The surface covered by the binder lies mostly along the helical C-terminal part of the target, with neighbouring stretches of strand and the N-terminal loop. The target is the hydrogenase assembly protein HypC from Candidatus Komeilibacteria, and the binder is a nanobody of 121 residues.

Target sequence: MCFTIPRKIVSVHGTVAVLEDGTEADIEGIPGCRPDDYLFVTSGIAIERIDKDDGDASRRLIKKTYVEISNRN

Starting nanobody: QVQLVETGGGLVQPGGSLRLSCAASGFDVSYHVFGWARQVPGKGLEWVSYINTRNNAYYQDSVKGRFTISRDNAKSTVYLQMNSLKPEDTAVYYCATADVRYYSDDGSVSWGQGTQVTVSS

Co-folded model of the target and the binder:
Amino acid sequence: MCFTIPRKIVSVHGTVAVLEDGTEADIEGIPGCRPDDYLFVTSGIAIERIDKDDGDASRRLIKKTYVEISNRN
Amino acid sequence: QVQLVETGGGLVQPGGSLRLSCAASGFDVSYHVFGWARQVPGKGLEWVSYINTRNNAYYQDSVKGRFTISRDNAKSTVYLQMNSLKPEDTAVYYCATADVRYYSDDGSVSWGQGTQVTVSS
């Protein structure tokens, strides 16, 4: 994958976040993680938290643009 | 209606720089996230960078440290400063946007017609 898509937090348990795809991320270095926020994750480690509204829109931008522009060719 | 117009593409030598501009009209840019994607000939579309409503910027690994996305809401314009360009950066670059006030799958995205960037000796 040439770029990272943010993934939604479903639940938080101590220093671990469970993501929407069922995988886990280490959030020890990221304060304030809550369900419905988004994370950038690299090799199982969360590197950045994105709040819900910006995460939802950014995720939609990436997914829909990828489909729509790819179909132009 | 939402319109995005990309400018600033062109032919440049390896190691050179270009600045792409995405002029937006027809909507309130303060409620929008913006991004740049590129279509590499013979390969698929890939995301390059995006910027949220709080000016937090995110980059694909291959461009991090070389490209900078920014936005100027007063001018309704988003920029992509591209430094240390490589032949692999050759692509059509598209600006795209989405409104943070739309929820789930009903929200649409808008994109421009693209601008060609060619990095070649």

Every structure here is modelled, and every effect on binding is a computational judgement of the interface rather than a measurement. Residues are numbered sequentially along each chain, not by an antibody scheme. All mutations are in the binder, and each variant is built on and compared with the running best. That is initially the starting design, which cannot be placed reliably on the target.

## Two sites in CDR3

What does G107P+V109I do to the starting design? It is predicted to weaken binding. Proline restricts a backbone that glycine leaves flexible, and isoleucine adds a carbon to valine. Neither design has a dependable pose, however, so contacts cannot explain the loss.

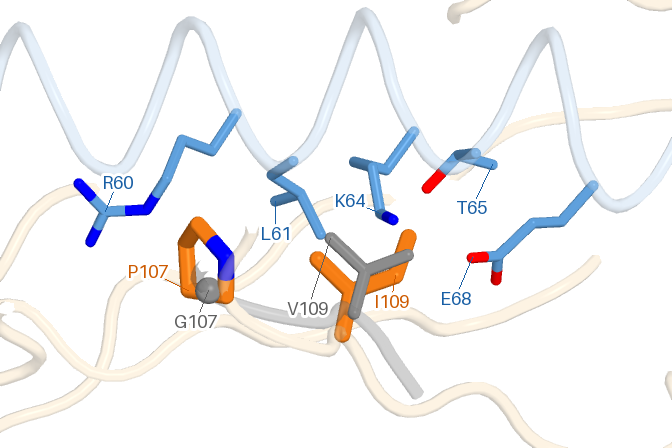
G107P+V109I near the target's R60, L61, K64, T65 and E68, with old side chains in gray, new ones in orange and target residues in blue. Here and below, any dashes link polar atoms that lie close in one sampled model; the text follows the consensus of the predictions, so the two can differ.

## Positions 35 and 58

How does G35Y+Y58H fare, with one mutation in CDR1 and one in CDR2? The predicted effect is negative. A large ring appears where there was no side chain, while another ring becomes smaller and more polar. The placement remains uncertain, and neither mutation can be singled out.

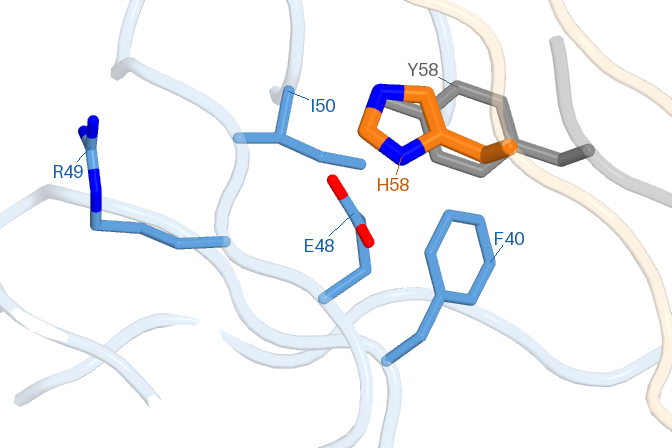
Y58H with the target's F40, E48, R49 and I50.

## Methionine at 108

Does S108M, in CDR3, make a difference? Predicted affinity is about the same. The long, flexible methionine just grazes the target's R60, a contact that appears too slight to matter. The starting design remains the running best.

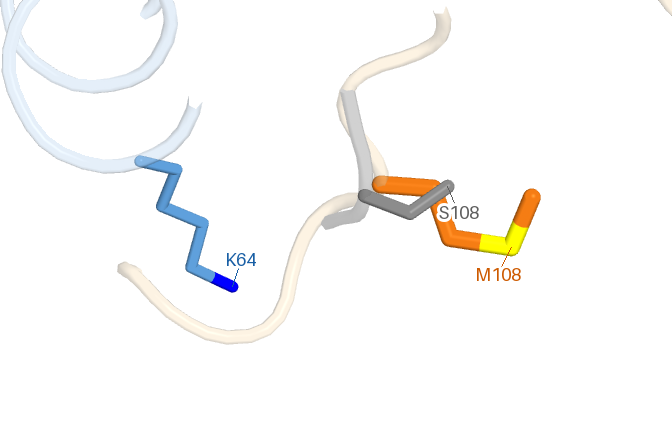
S108M beside the target's K64.

## Isoleucine at 108

What about a branched side chain at the same site, S108I? It is expected neither to help nor to hurt, and no reliable pose emerges. Two different hydrophobic replacements thus suggest that extra nonpolar surface here is not enough to anchor the starting design.

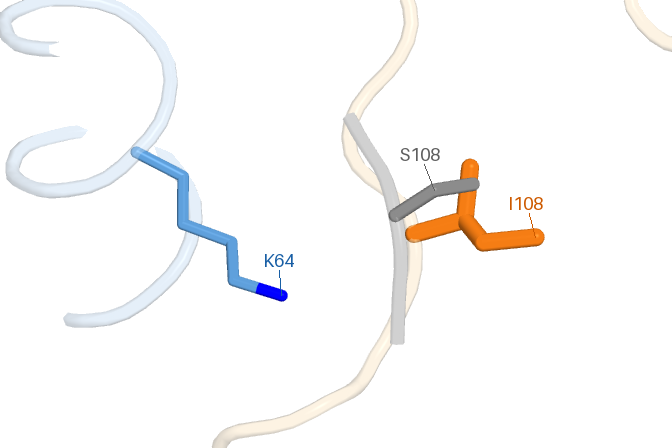
S108I beside the target's K64.

## Positions 56 and 106

What happens with N56R+D106E, in CDR2 and CDR3? Predicted affinity increases greatly, and the nanobody now takes a defined position on the target. Its new R56 forms a salt bridge with the target's E48, a strand residue, while its E106 makes no consistent contact.

Arginine offers reach and a positive charge that asparagine lacks, so the salt bridge is the likelier explanation, although the two mutations are not tested apart. Both are carried forward in the new running best.

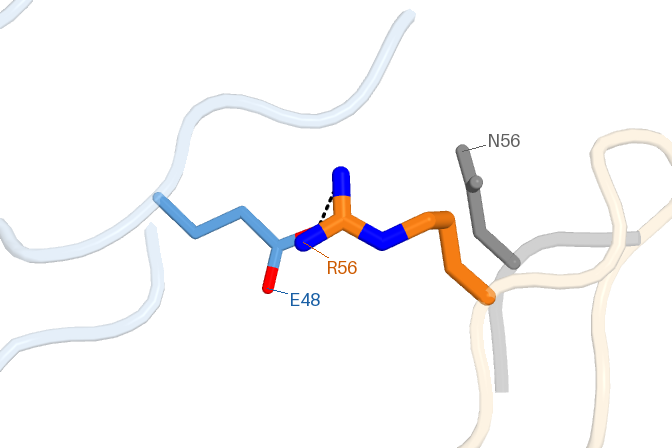
N56R with the target's E48.

## Lysine at 50

What follows from Y50K, in CDR2? It is predicted to destabilize the complex severely. In the running best, the binder's Y50 rests against the target's F3, S58 and I62, spanning the N-terminal loop and the helical face. With lysine, the pose is no longer dependable. A flexible, charged chain is probably a poor substitute for a broad ring on this largely nonpolar patch.

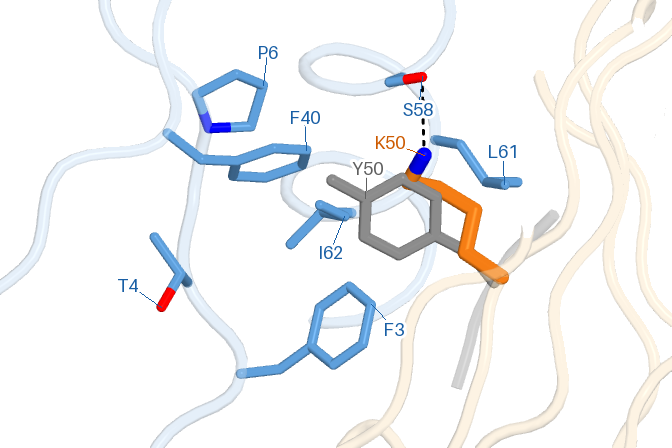
Y50K among the target's F3, F40, S58, L61 and I62.

## Glutamine at 58

How does Y58Q compare, also in CDR2? The predicted effect is roughly neutral, so the running best stays. The binder's Y58 lies against the target's F40 and E48 and hydrogen bonds to E48. Glutamine keeps the F40 contact and the hydrogen bond but gives up the packing against E48, and a salt bridge between the binder's R54 and the target's D54 also goes. An aromatic ring seems dispensable at this position.

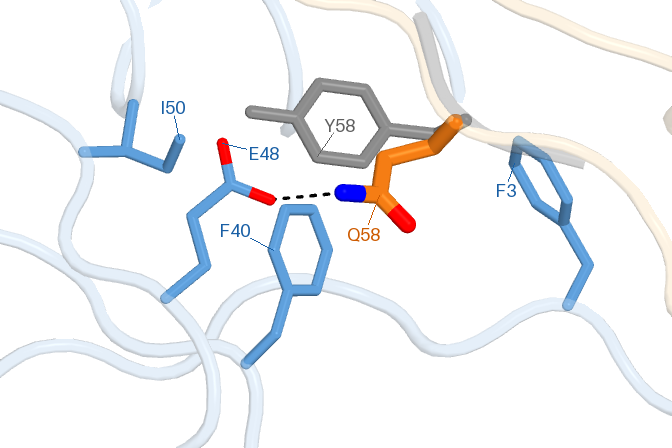
Y58Q with the target's F3, F40, E48 and I50.

## Lysine at 56

Is R56K an even exchange? No, it is predicted to weaken binding. Lysine still forms the salt bridge with the target's E48, and the binder's V109 even gains a contact with the target's L61, so the contacts do not account for the loss. Arginine's broad guanidinium group may engage the carboxylate better than a single amino group does. R56 is retained.

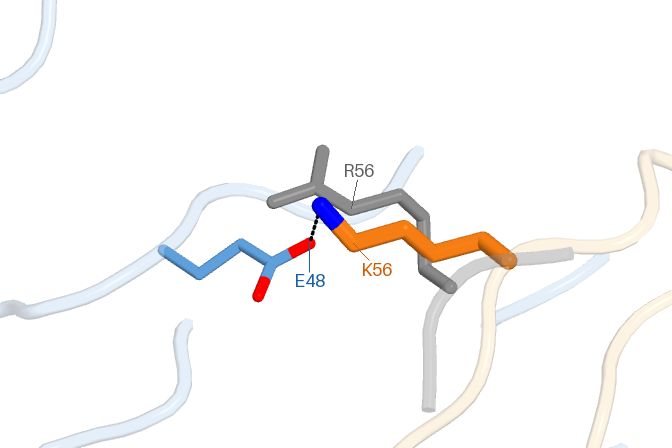
R56K with the target's E48.

## A mutation in each CDR

What comes of H32Y+Y58I+V100T? The combination is predicted to stabilize the complex, and it becomes the running best. Position 32 has no lasting target contact before or after. The binder's I58 still lies against the target's F40 and E48, without tyrosine's hydrogen bond. At position 100, valine touches the target's D53 and A57, whereas the similarly shaped but more polar threonine touches D54 and A57.

The surroundings shift too. The binder's V33 now meets the target's D54, its N52 hydrogen bonds to that aspartate, and its Y50 hydrogen bonds to the target's S58. In exchange, Y50 leaves the target's I62, and the binder's T53 and R54 lose a backbone hydrogen bond and a salt bridge to D54, respectively. The gain may come from this overall reseating, and no single mutation can take the credit.

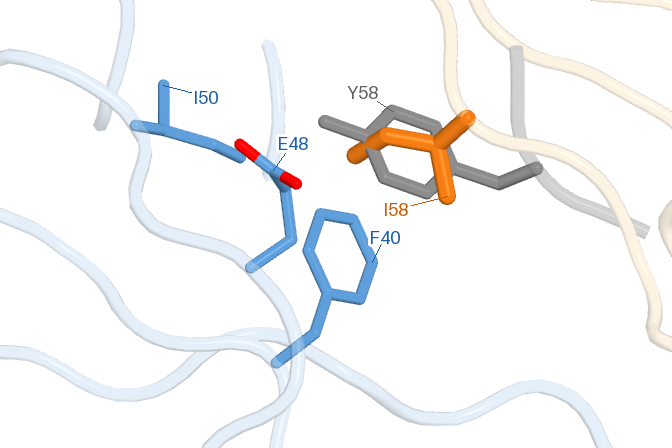
Y58I with the target's F40, E48 and I50.

## Lysine at 54

How does R54K, in CDR2, turn out? Predicted affinity hardly changes, and arginine is kept. The binder's R54 pairs with the target's D53, while lysine instead forms salt bridges with D51 and D54 and lies against D51. The binder's T53 also regains its backbone hydrogen bond to the target's D54. With several aspartates within reach, either positive side chain can apparently find a partner.

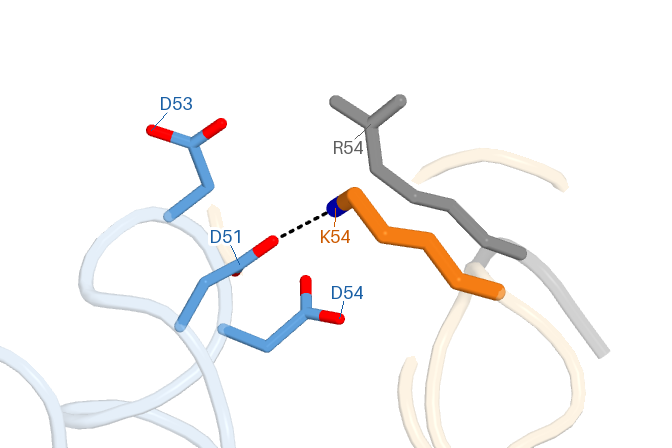
R54K with the target's D51, D53 and D54.

## Glycine at 55

What does removing a CDR2 side chain with N55G do? It is expected to help, and this variant becomes the running best. Neither asparagine nor glycine holds a contact with the target. The one new feature is that the binder's R56 comes close to the target's R49, a pairing of like charges that does not explain a gain. Glycine permits backbone angles that are hard for other residues, so it may let the loop settle more comfortably.

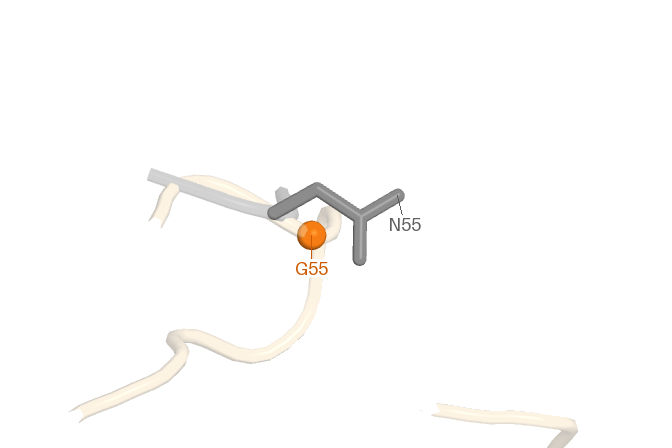
N55G, with no target residue close enough to be drawn.

## Positions 59, 100 and 107

Where does Y59T+T100I+G107S lead, with one mutation in CDR2 and two in CDR3? The predicted effect is strongly negative, and the placement becomes unreliable. In the running best, the binder's Y59 brushes the target's M1 and F3, its T100 sits against the target's A57, and its G107 makes a backbone hydrogen bond to the target's K64. A larger residue at 100 could crowd the helix, or serine could disturb the backbone at 107, but this variant cannot separate the causes.

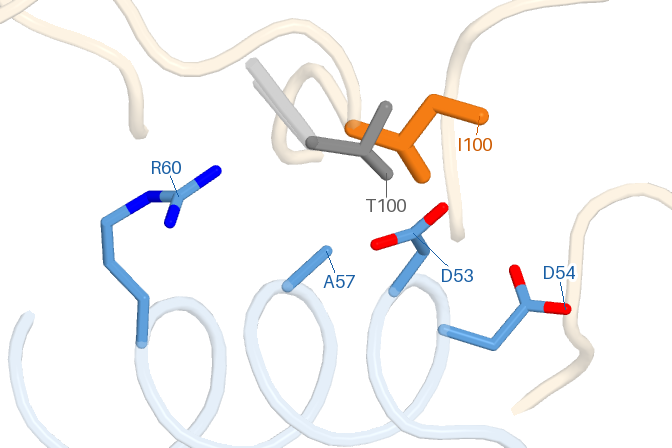
T100I with the target's D53, D54, A57 and R60.

## Tyrosine at 53

What is the effect of T53Y, in CDR2? Predicted affinity decreases sharply. The binder's T53 hydrogen bonds to the target's D54, and with tyrosine no trustworthy pose remains. Both side chains carry a hydroxyl, but tyrosine holds it much farther from the backbone, on a bulky ring. The site probably needs a compact partner for the aspartate.

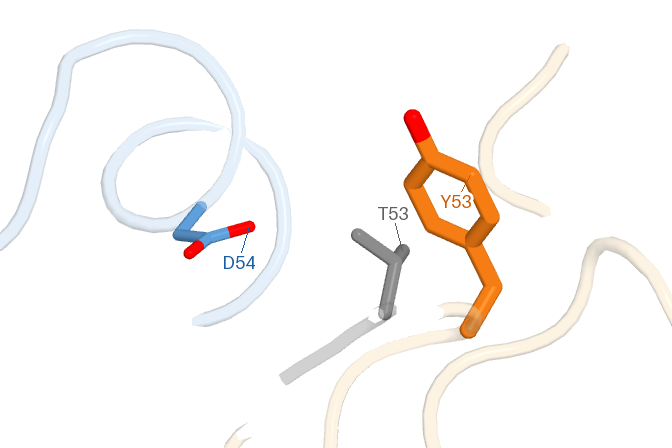
T53Y beside the target's D54.

## Positions 50 and 108

How does Y50D+S108A do, in CDR2 and CDR3? It is predicted to weaken binding greatly, and the defined pose is lost. The binder's Y50 packs against the target's F3 and S58 and hydrogen bonds to S58, whereas its S108 only skims the target's R60 and K64. Aspartate removes the ring and brings a negative charge near the target's D54. Given the result with Y50K, position 50 is the likelier cause, though S108A may contribute.

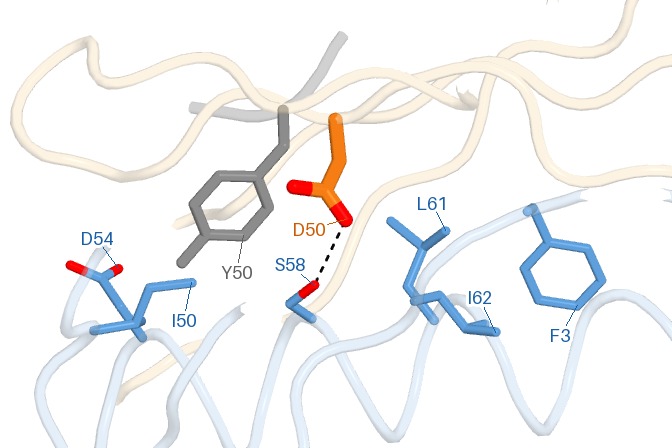
Y50D among the target's F3, I50, D54, S58, L61 and I62.

## Asparagine at 100

What does T100N alone do in CDR3? It is expected to hurt a great deal. The binder's T100 nestles against the target's A57, and the asparagine variant cannot be placed with confidence. Valine and threonine, both compatible with a defined pose, are small and branch close to the backbone. Asparagine has a different shape and a more polar end, which probably suits the alanine's methyl group poorly.

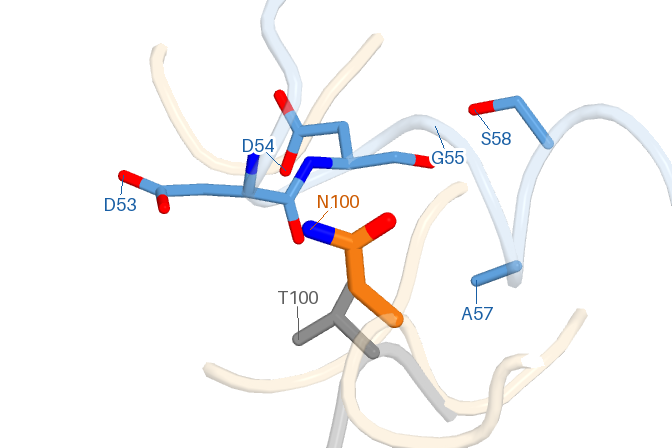
T100N laid onto the earlier design's pose, with the target's D53, D54, G55, A57 and S58.

## Positions 56, 99 and 103

What results from R56E+D99E+Y103I, across CDR2 and CDR3? The set is predicted to destabilize the complex greatly. The binder's R56 forms a salt bridge with the target's E48 and hydrogen bonds to the backbone of its R49. Glutamate makes no stable contact, although the close approach of two arginines is removed. The binder's E99 keeps the backbone hydrogen bond to the target's R60, and its I103 grazes the target's D56 just as tyrosine does.

Elsewhere, the binder's I58 and D61 let go of the target's M1, and its Y94 loses a hydrogen bond to the target's R72. New contacts from the binder's L45, N52 and D105 to the target's T65, D54 and K64, respectively, do not compensate. Reversing the charge opposite E48 is the most plausible cause, though it is not isolated here.

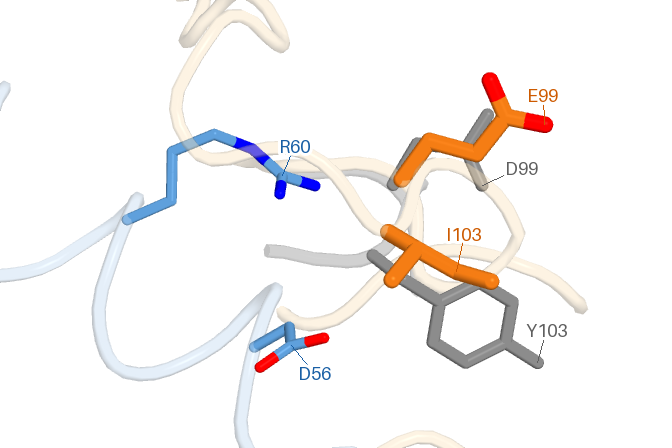
D99E+Y103I with the target's D56 and R60.

## Positions 33 and 52

How does V33A+N52R compare, in CDR1 and CDR2? Predicted affinity decreases steeply, and the pose becomes uncertain. The binder's V33 rests on the target's D54 and A57, and its N52 hydrogen bonds to D54. Alanine offers less surface for packing and arginine needs much more room, so either could disturb the fit around that aspartate.

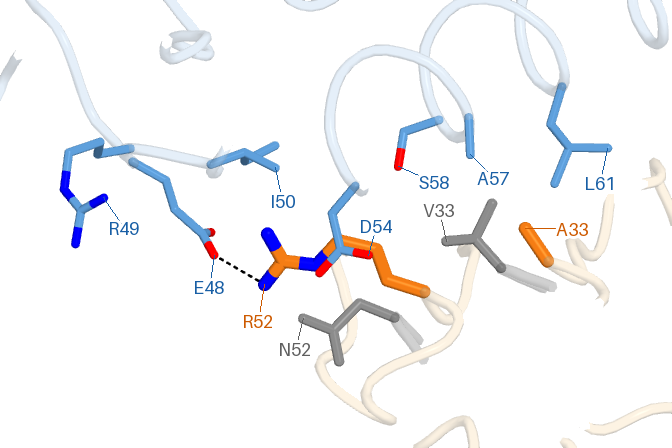
V33A+N52R with the target's E48, I50, D54, A57, S58 and L61.

## Positions 50, 59 and 108

What happens with Y50G+Y59H+S108L, in CDR2 and CDR3? The predicted effect is large and negative, with no dependable placement. The binder's Y59 and S108 touch the target only lightly, but glycine at 50 removes the whole side chain that meets the target's F3 and S58. The blame cannot be assigned with certainty, yet every variant lacking Y50 loses its pose, which suggests that the ring is central.

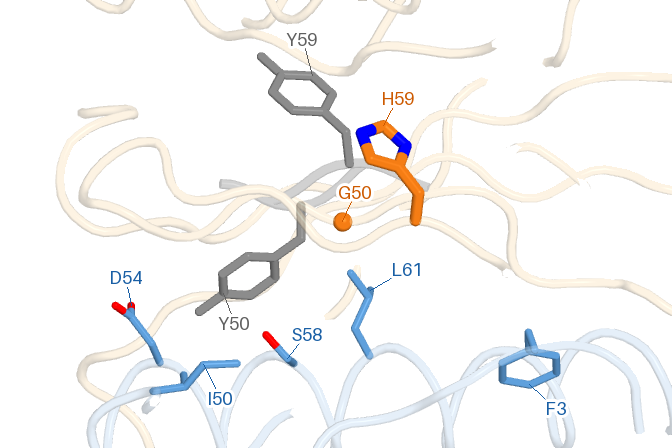
Y50G+Y59H with the target's F3, I50, D54, S58 and L61.

## Arginine at 52

What does N52R do by itself? It is predicted to weaken binding substantially. The binder's N52 hydrogen bonds to the target's D54, whereas arginine lies against the target's I50 and D54 and reaches E48 for a salt bridge. The binder's V33 loses D54 and gains the target's L61. Its Y50 gains the target's F40 and I62 but loses the hydrogen bond to S58, and its R56 moves away from the target's R49.

The new salt bridge apparently costs more in displaced contacts than it returns. This mutation is thus enough for a large predicted loss without V33A.

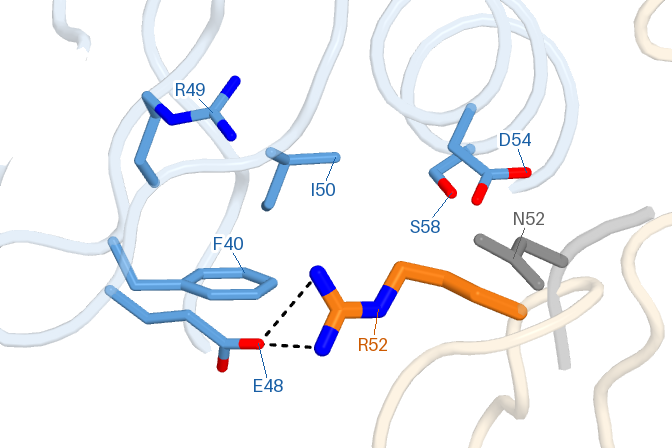
N52R with the target's F40, E48, R49, I50, D54 and S58.

## What the target asks of a binder

The best design overall carries H32Y+N55G+N56R+Y58I+V100T+D106E. Its predicted affinity is far higher than that of the start, and its interface is modelled with confidence.

Final nanobody: QVQLVETGGGLVQPGGSLRLSCAASGFDVSYYVFGWARQVPGKGLEWVSYINTRGRAIYQDSVKGRFTISRDNAKSTVYLQMNSLKPEDTAVYYCATADTRYYSDEGSVSWGQGTQVTVSS

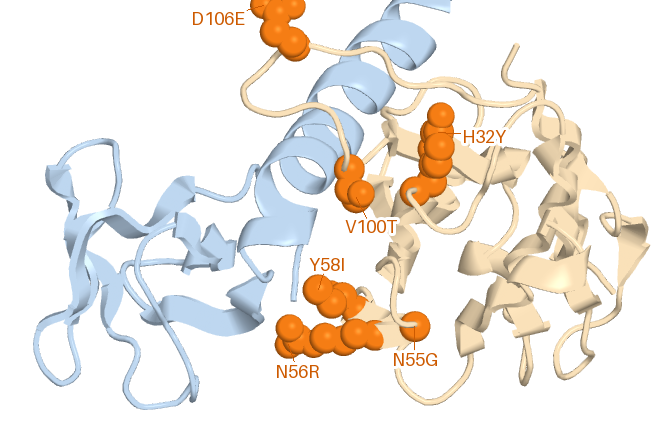
The whole final complex, with the target in pale blue, the binder in pale orange and the side chains that differ from the start as orange spheres.

The predictions favor a CDR2 that is matched closely to the target's acidic residues. Arginine suits binder position 56, opposite the target's E48, while either arginine or lysine serves at 54, near the target's D51, D53 and D54. The compact polar residues N52 and T53 hydrogen bond to the target's D54, and glycine is preferred to asparagine at 55.

They also favor a snug fit beside those charges. The binder's Y50 supplies a ring for the target's F3 and a hydrogen bond to its S58, and small branched residues at binder positions 33 and 100 cover the target's A57. Position 58 is more forgiving, accepting tyrosine, glutamine or isoleucine against the target's F40.

The modelled interface also includes contacts that no variant tests in isolation. The binder's framework residues L45, W47, Y94 and W111 together cover the target's helical face from L61 to R72, and its D61 holds the target's M1. The CDR3 backbone hydrogen bonds to the target's D56, R60 and K64.

The predictions argue against replacing the binder's Y50, adding bulk at 52 or 53, putting asparagine at 100, or exchanging R56 for lysine or, probably, an acidic residue. On this target, they favor a positive charge only where it fits without displacing the packing and hydrogen bonds around it.